# Reshaping a nanobody against a carrier domain-containing protein

The surface this nanobody covers is a largely helical patch on a carrier domain-containing protein, with loops contributing too. Its side chains are a mixture of aromatic, aliphatic, polar and charged. Every structure and binding effect described here is computed, not measured.

The target sequence: MESSPQVIQGQAAPSGAPASLVQEVSALWAEHFGCEVGAGDDFFALGGNSMAGIKIIERVEQDYGVRLSVRDFYLAQTPTRVAELIEQGRSGT

The starting nanobody, a VHH of 114 residues: DVQLQESGGGLVQAGGSLRLSCAASGSISSFDLMGWWRQAPGKEREFVARILNRTDIVLADSVKGRFTISIDSAENTLALQMNRLKPEDTAVYYCFALDDDFYWGQGTQVTVSS

Folding the sequences together gives this model.
């Protein structure tokens, strides 16, 4: 089936992750923490710990087929950056 | 197998100060992320502060303006300077650090009496 046109006028080149993926990661974090989670909320400020991070990494692998390293996950800090890691892992780059 | 060891805890009067230190068995410069958590009796663990890439600092709102986090490369320690302490700061304080894995210390007790 035909994919979208390749013309990009007046837009920055695509980078990062789709907004829907950012929302999905935020919701996954919200489920874990039991509170609302914004796309820019810091994992540690929300109360994240080493076990929370491991569980989220496992859930991401289950849901998206991408195994995030412990280092990359904890350095990402926010749902937006985690979503970017997932997108990069899905694209094979 | 990195070992983290906290020190500097103790009993202090409200309004006082304490400086916590966290020593690592390896070079502290190998950690991209370090910080502090605390847990009061019967409560869930609460984030206190972290430093990322030795320059990017986040503090919990409850301690902002009172606590300072820093790395002392010469002493090979992570420090938490705690000023204007309140009884609600009473907790066990845990150092944490990340390289390829996440490490936690054993904790140091801080007790603030009114």
């Amino acid at each position: 089936m035909e994919s979208s046109p390749q013309v990009i006028q007046g837009q920055a080149a695509p980078s990062g992750a789709p907004a829907s993926l950012v929302q999905e990661v935020s919701a996954l974090w919200a489920e874990h923490f039991g509170c609302e989670v914004g796309a820019g909320d810091d994992f540690f400020a929300l109360g994240g710990n080493s076990m929370a991070g491991i569980k989220i990494i496992e859930r991401v692998e289950q849901d998206y087929g991408v195994r995030l390293s412990v280092r990359d996950f904890y350095l990402a800090q926010t749902p937006t950056r985690v979503a970017e890691l997932i997108e990069q892992g899905r694209s094979g780059t | 197998d990195v070992q983290l060891q906290e020190s500097g805890g103790g009993l202090v009067q409200a309004g006082g100060s304490l400086r916590l230190s966290c020593a690592a068995s390896g070079s502290i410069s190998s950690f991209d992320l370090m910080g502090w958590w605390r847990q009061a009796p019967g409560k869930e663990r609460e984030f206190v502060a972290r430093i990322l890439n030795r320059t990017d600092i986040v503090l919990a709102d409850s301690v902002k303006g009172r606590f300072t986090i820093s790395i002392d490369s010469a002493e090979n320690t992570l420090a938490l300077q705690m000023n204007r302490l309140k009884p609600e700061d009473t907790a066990v304080y845990y150092c944490f650090a990340l390289d390829d894995d996440f490490y936690w210390g054993q904790g140091t007790q801080v007790t603030v009496s009114s």

Residues are numbered sequentially along each chain, not by an antibody scheme. The target's patch comprises F44, A45, S50, R71, Y74 and L75 in helices, and D42 and Q77 in loops.

Mutations are always in the binder. Each design is made from, and compared with, the best one so far, called the parent sequence. The first parent is the starting nanobody, which the modelling cannot place on the target with confidence.

## D32F, L33T and F102M

Will D32F and L33T in CDR1, with F102M in CDR3, let the binder engage the target more strongly? No, the prediction is less strongly. The design trades a charge for a ring, puts a polar side chain in place of a leucine, and swaps another ring for a flexible chain. Neither it nor the parent docks reliably, so contacts cannot explain the decline.

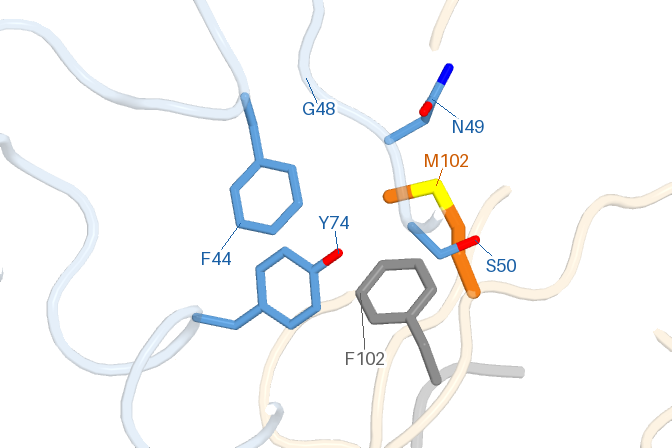
F102M near target F44, S50 and Y74, with the old side chain in gray, the new one in orange and target residues in blue. Only one of the repeated predictions is pictured each time, with dashes for its possible hydrogen bonds; the text goes by what most predictions agree on, which may be fewer bonds.

## D32E and L98G

What is the predicted effect of D32E with L98G on binding? Negative. Glutamate keeps the CDR1 charge on a longer arm, while glycine removes a CDR3 side chain and may loosen that loop. The binder's placement remains uncertain, and neither mutation can be singled out.

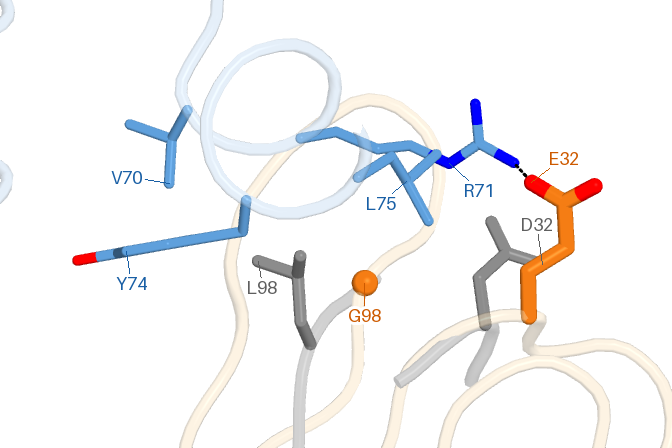
L98G and D32E with target V70, R71, Y74 and L75.

## F96L and F102L

Is the computed effect of F96L with F102L on affinity positive, negative or null? Negative. Two CDR3 rings become smaller hydrophobic side chains. Losing aromatic surface could matter, but there is no dependable model of the complex to check that against.

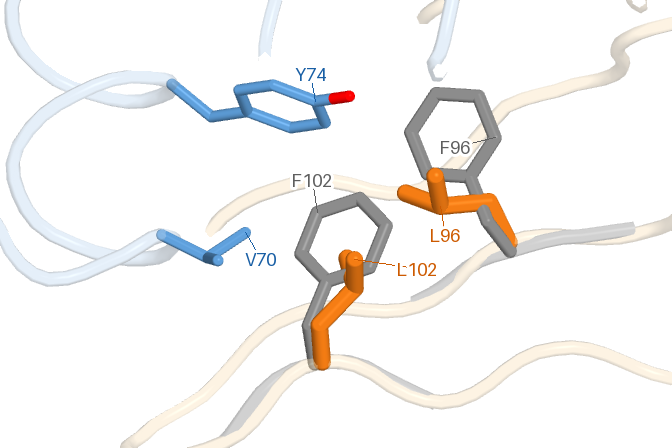
F102L and F96L near target V70 and Y74, with the old binder overlaid on the new pose.

## L33I

Does the L33I variant bind more tightly than the parent sequence in the model? No, less tightly. Isoleucine is as large and as greasy as leucine but branches closer to the backbone. This CDR1 change alone yields no trustworthy pose, so the reason for the drop is unclear.

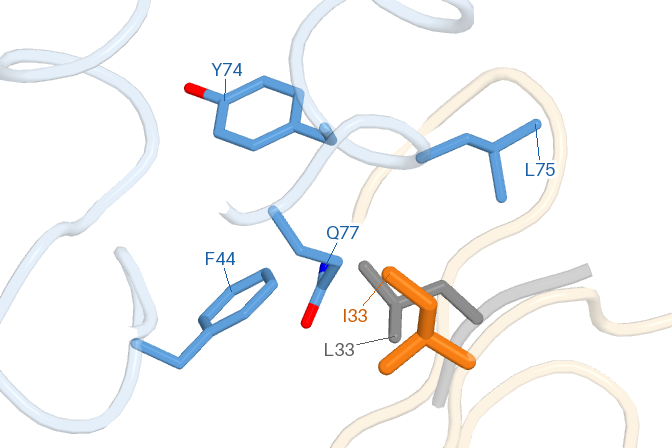
L33I with target F44, Y74, L75 and Q77.

## R50N

Would R50N hurt how this binder sticks to the target? Yes, it is predicted to hurt. A long, positively charged CDR2 side chain becomes short and neutral, giving up any chance of a salt bridge. With both sequences placed uncertainly, no particular lost contact can be named.

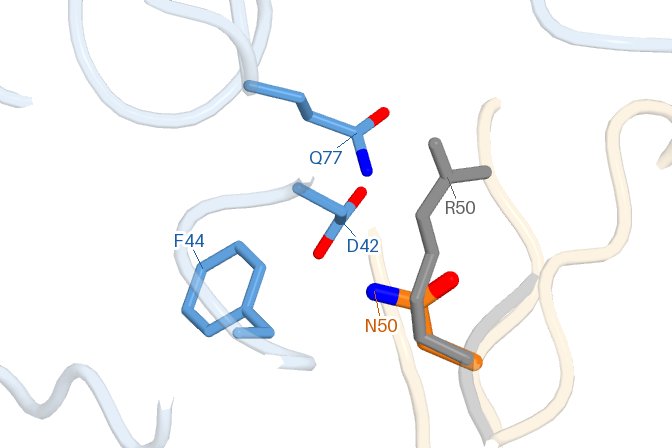
R50N near target D42, F44 and Q77, with the old binder overlaid on the new pose.

## D99E, D100G and F102Y

How would binding shift if the binder took on D99E, D100G and F102Y? It is expected to weaken. CDR3 has one acid lengthened, another removed and a hydroxyl added to a ring. Again no clear binding mode emerges to explain the result, and the starting sequence remains the parent.

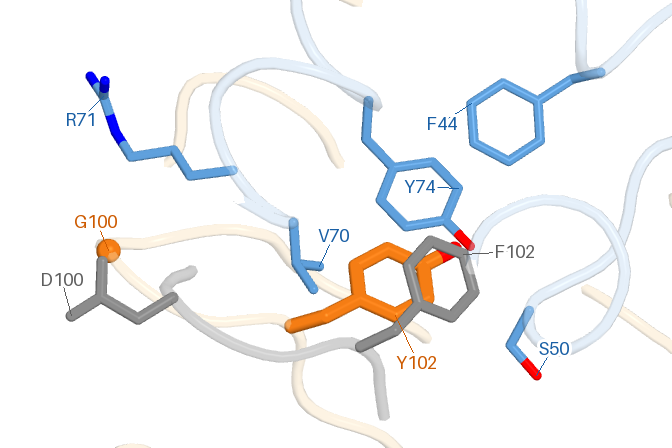
F102Y and D100G with target F44, S50, V70, R71 and Y74.

## L33I, R54Q and L98F

Will L33I, R54Q and L98F together let the binder engage the target more strongly? Yes, more strongly by prediction, and the binder now settles into a credible pose. In CDR1, I33 rests against the target's F44 and L75. In CDR3, F98 lies against the target's R71 and Y74, where a ring can meet both the flat face of an arginine and another ring. Q54 in CDR2 makes no lasting contact.

L33I was unfavorable alone, so the gain seems to need at least one of its companions. All three mutations pass into the new parent sequence.

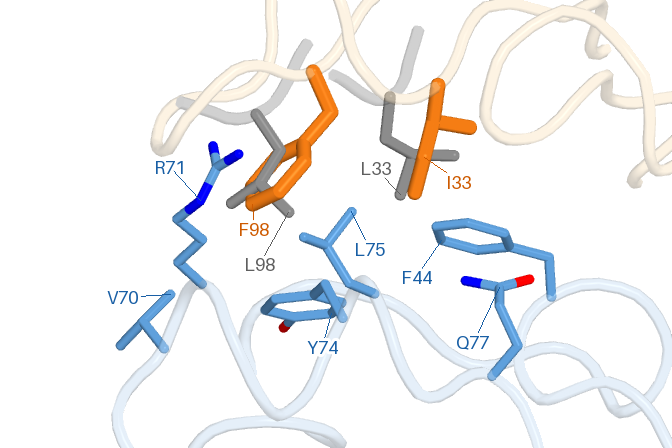
L98F and L33I with target F44, V70, R71, Y74, L75 and Q77.

## L52I

What does L52I do to modelled binding? The effect is negative. In CDR2, the parent's L52 only grazes the target's L75 and Q77, whereas I52 sits against Q77. The binder's I33 gains contact with target Y74, and its R50 with target F44, but its D32 loses contact with target L75. Perhaps the earlier branch shifts the binder away from L75; in any case, added contacts need not mean a better design.

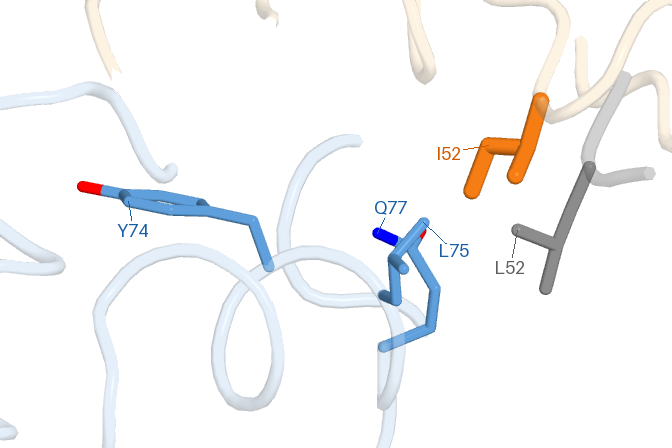
L52I with target Y74, L75 and Q77.

## F102L

Is the predicted effect of F102L by itself positive, negative or null? Negative. The CDR3 phenylalanine leans on the target's F44 and Y74, while leucine loses both and just brushes the target's S50. It apparently gives up the ring's contacts and offers little in return, so the parent keeps F102.

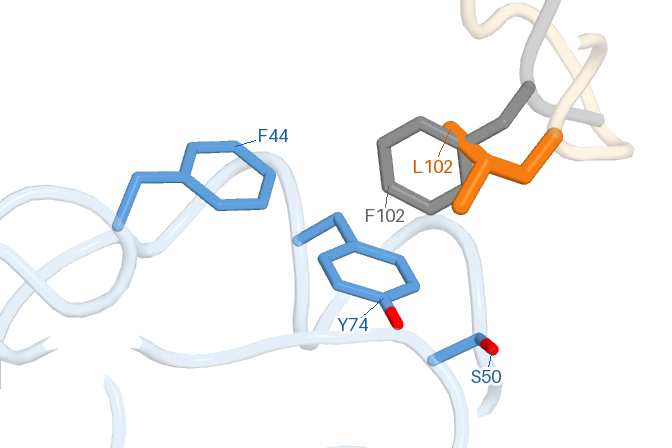
F102L with target F44, S50 and Y74.

## F31L and F102E

Is the variant with F31L and F102E predicted to bind more tightly than its parent? Yes, far more tightly. Position 31 in CDR1 has no persistent target contact before or after. At 102, glutamate gives up the ring's contact with target F44 but stays against Y74 and adds a hydrogen bond to it. A carboxylate is a good partner for a tyrosine hydroxyl, something leucine could not offer.

Elsewhere, the binder's I33 gains target Y74 and its L52 closes onto target L75, while its D100 loses some packing with target R71. The hydrogen bond is a plausible source of the gain, but an indirect contribution from F31L cannot be excluded. Both mutations are carried forward.

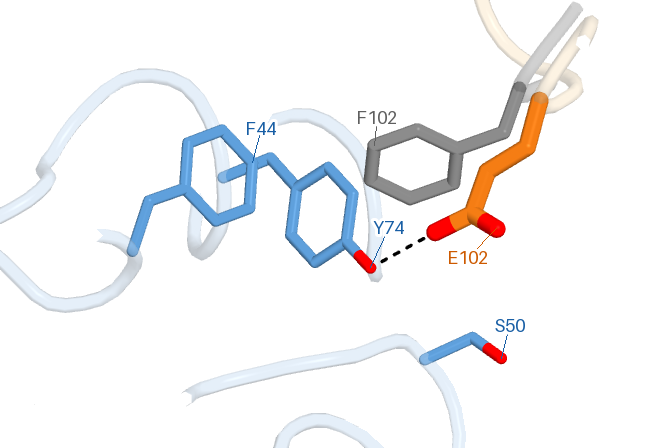
F102E with target F44, S50 and Y74.

## R50Y, L52Y and D100Q

Would R50Y, L52Y and D100Q hurt the binder's hold on the target? Yes, they are predicted to hurt badly. In the parent, R50 forms a salt bridge with target D42 and both touches and hydrogen-bonds to Q77. L52 lies against target L75, and D100 forms a salt bridge with target R71. The design removes both charges and crowds two rings into CDR2, and it no longer docks convincingly. The damage cannot be apportioned among the three.

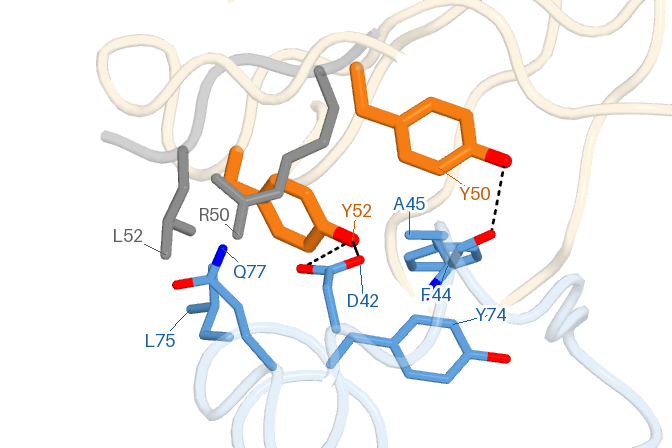
R50Y and L52Y with target D42, F44, A45, Y74, L75 and Q77.

## F98L

How would binding shift with F98L? It would likely weaken sharply. The parent's F98 spans the target's V70, R71 and Y74, and restoring the original leucine leaves the binder without a reliable pose. This single change shows that the model depends on F98, probably because leucine cannot supply so broad and flat a surface.

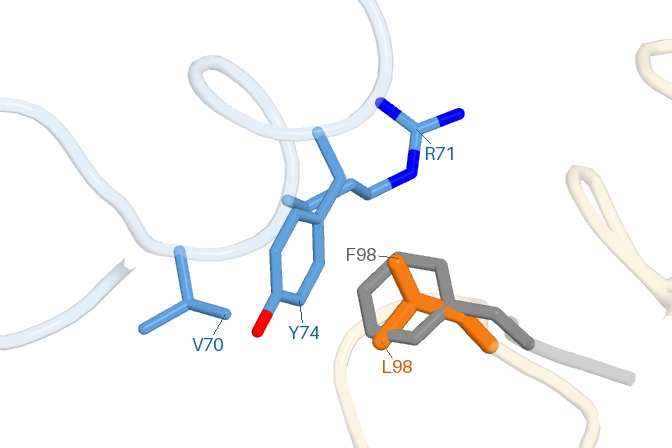
F98L with target V70, R71 and Y74.

## F96D

Will F96D let the binder engage the target more strongly? No, much less strongly, according to the prediction. F96 in CDR3 meets the target's F44, ring against ring, and with aspartate the placement becomes uncertain. A short, charged side chain is presumably costly to bury beside a phenylalanine.

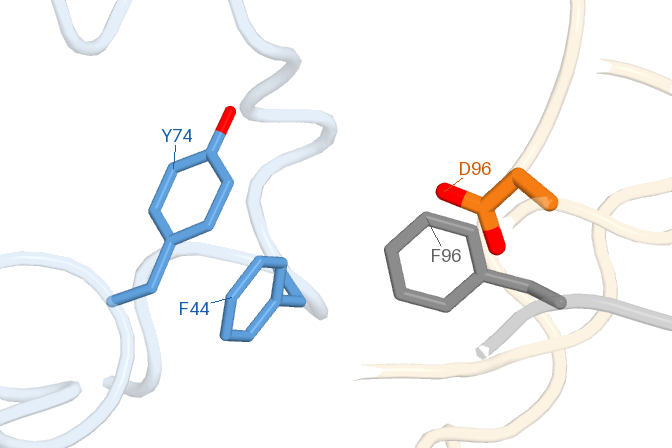
F96D with target F44 and Y74.

## D99T

What is the expected effect of D99T on binding? Positive. At this CDR3 position, aspartate and threonine alike make only glancing contact with the target's R71, so contacts do not explain the gain. Threonine might suit the loop's shape, or ease repulsion among the binder's nearby acids. T99 joins the parent sequence.

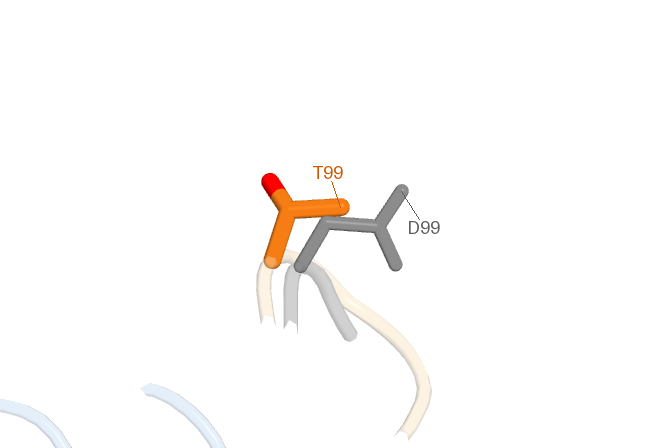
Close-up of D99T, with no target residue near enough to be drawn.

## R50S and V58Q

Is the computed effect of R50S with V58Q positive, negative or null? Strongly negative. Both CDR2 residues meet the target's D42, R50 through a salt bridge and V58 through packing, and R50 also hydrogen-bonds to target Q77. The variant has no well-defined pose. Serine lacks arginine's charge and reach, a likely cause that agrees with the other designs replacing R50, though V58Q may share the blame.

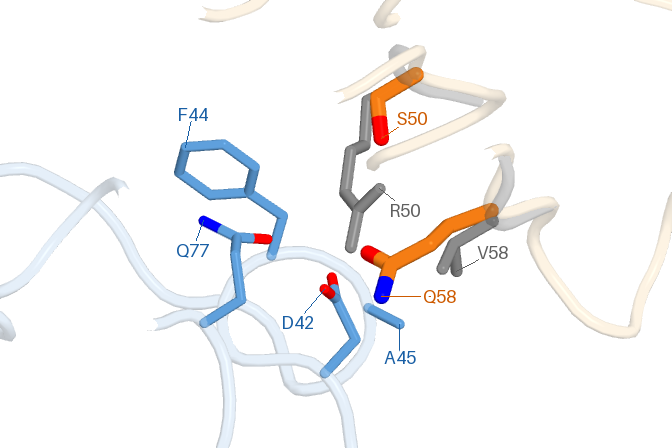
R50S and V58Q near target D42, F44, A45 and Q77, with the variant overlaid on the earlier design's pose.

## D32Q and L52E

Does the variant with D32Q and L52E bind more tightly than the parent in the model? No, far less tightly. D32 in CDR1 forms a salt bridge with target R71 and, like L52 in CDR2, touches target L75. Glutamine cancels that charge pairing, while glutamate brings a charge to a hydrophobic contact. Either could account for the complex becoming uncertain.

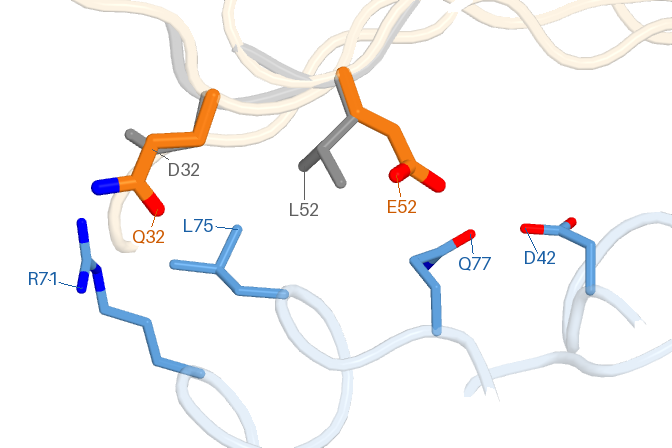
D32Q and L52E near target D42, R71, L75 and Q77, with the variant overlaid on the earlier design's pose.

## L52E

Would L52E alone hurt how the binder sticks? Yes, it is predicted to hurt severely. Even with D32 intact, replacing the leucine that covers target L75 is enough to lose the pose, which leaves the separate cost of D32Q unknown. Since isoleucine also fared worse here, the site seems to favor leucine's shape as well as its hydrophobicity.

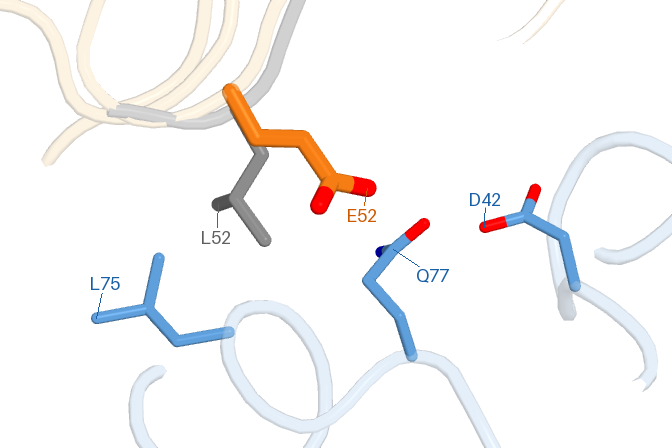
L52E near target D42, L75 and Q77, with the variant overlaid on the earlier design's pose.

## The resulting nanobody

The best design overall carries F31L, L33I, R54Q, L98F, D99T and F102E. It is predicted to bind far better than the starting nanobody, with a confidently modelled interface.

Its sequence: DVQLQESGGGLVQAGGSLRLSCAASGSISSLDIMGWWRQAPGKEREFVARILNQTDIVLADSVKGRFTISIDSAENTLALQMNRLKPEDTAVYYCFAFTDDEYWGQGTQVTVSS

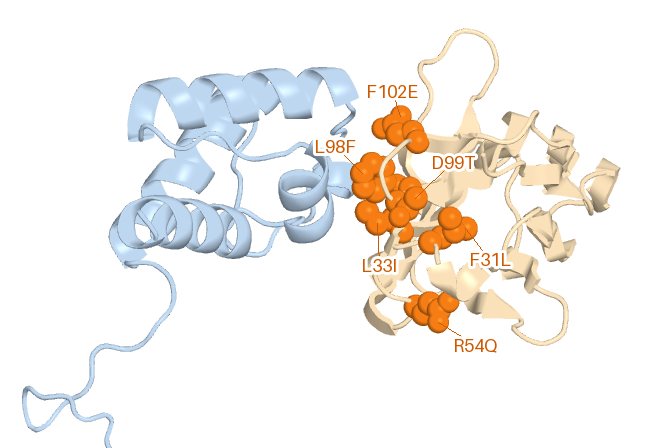
The whole final complex, with the target in pale blue, the binder in pale orange and side chains that differ from the start as orange spheres.

## What this target wants from a binder

The predictions favor hydrophobic cover for the target's F44, Y74 and L75. The binder's I33 touches all three. F96 and the framework residues W37 and F47 surround target F44, with F47 also reaching A45. Single substitutions support an aromatic ring at 98, against target R71 and Y74, phenylalanine over aspartate at 96, and leucine at 52, against target L75.

Around this core, the predictions favor matched polar partners. The binder's R50 pairs with target D42 and Q77, with V58 alongside D42. Its D32 and D100 both pair with target R71, and its E102 hydrogen-bonds to target Y74. These preferences are less cleanly isolated, since the evidence comes mostly from combined mutations. Away from the main contacts, threonine is preferred to aspartate at 99.

The changes to avoid, by these predictions, are acids at the binder's hydrophobic positions 52 and 96, leucine at 98 or 102, and removing the charges that face the target's D42 and R71.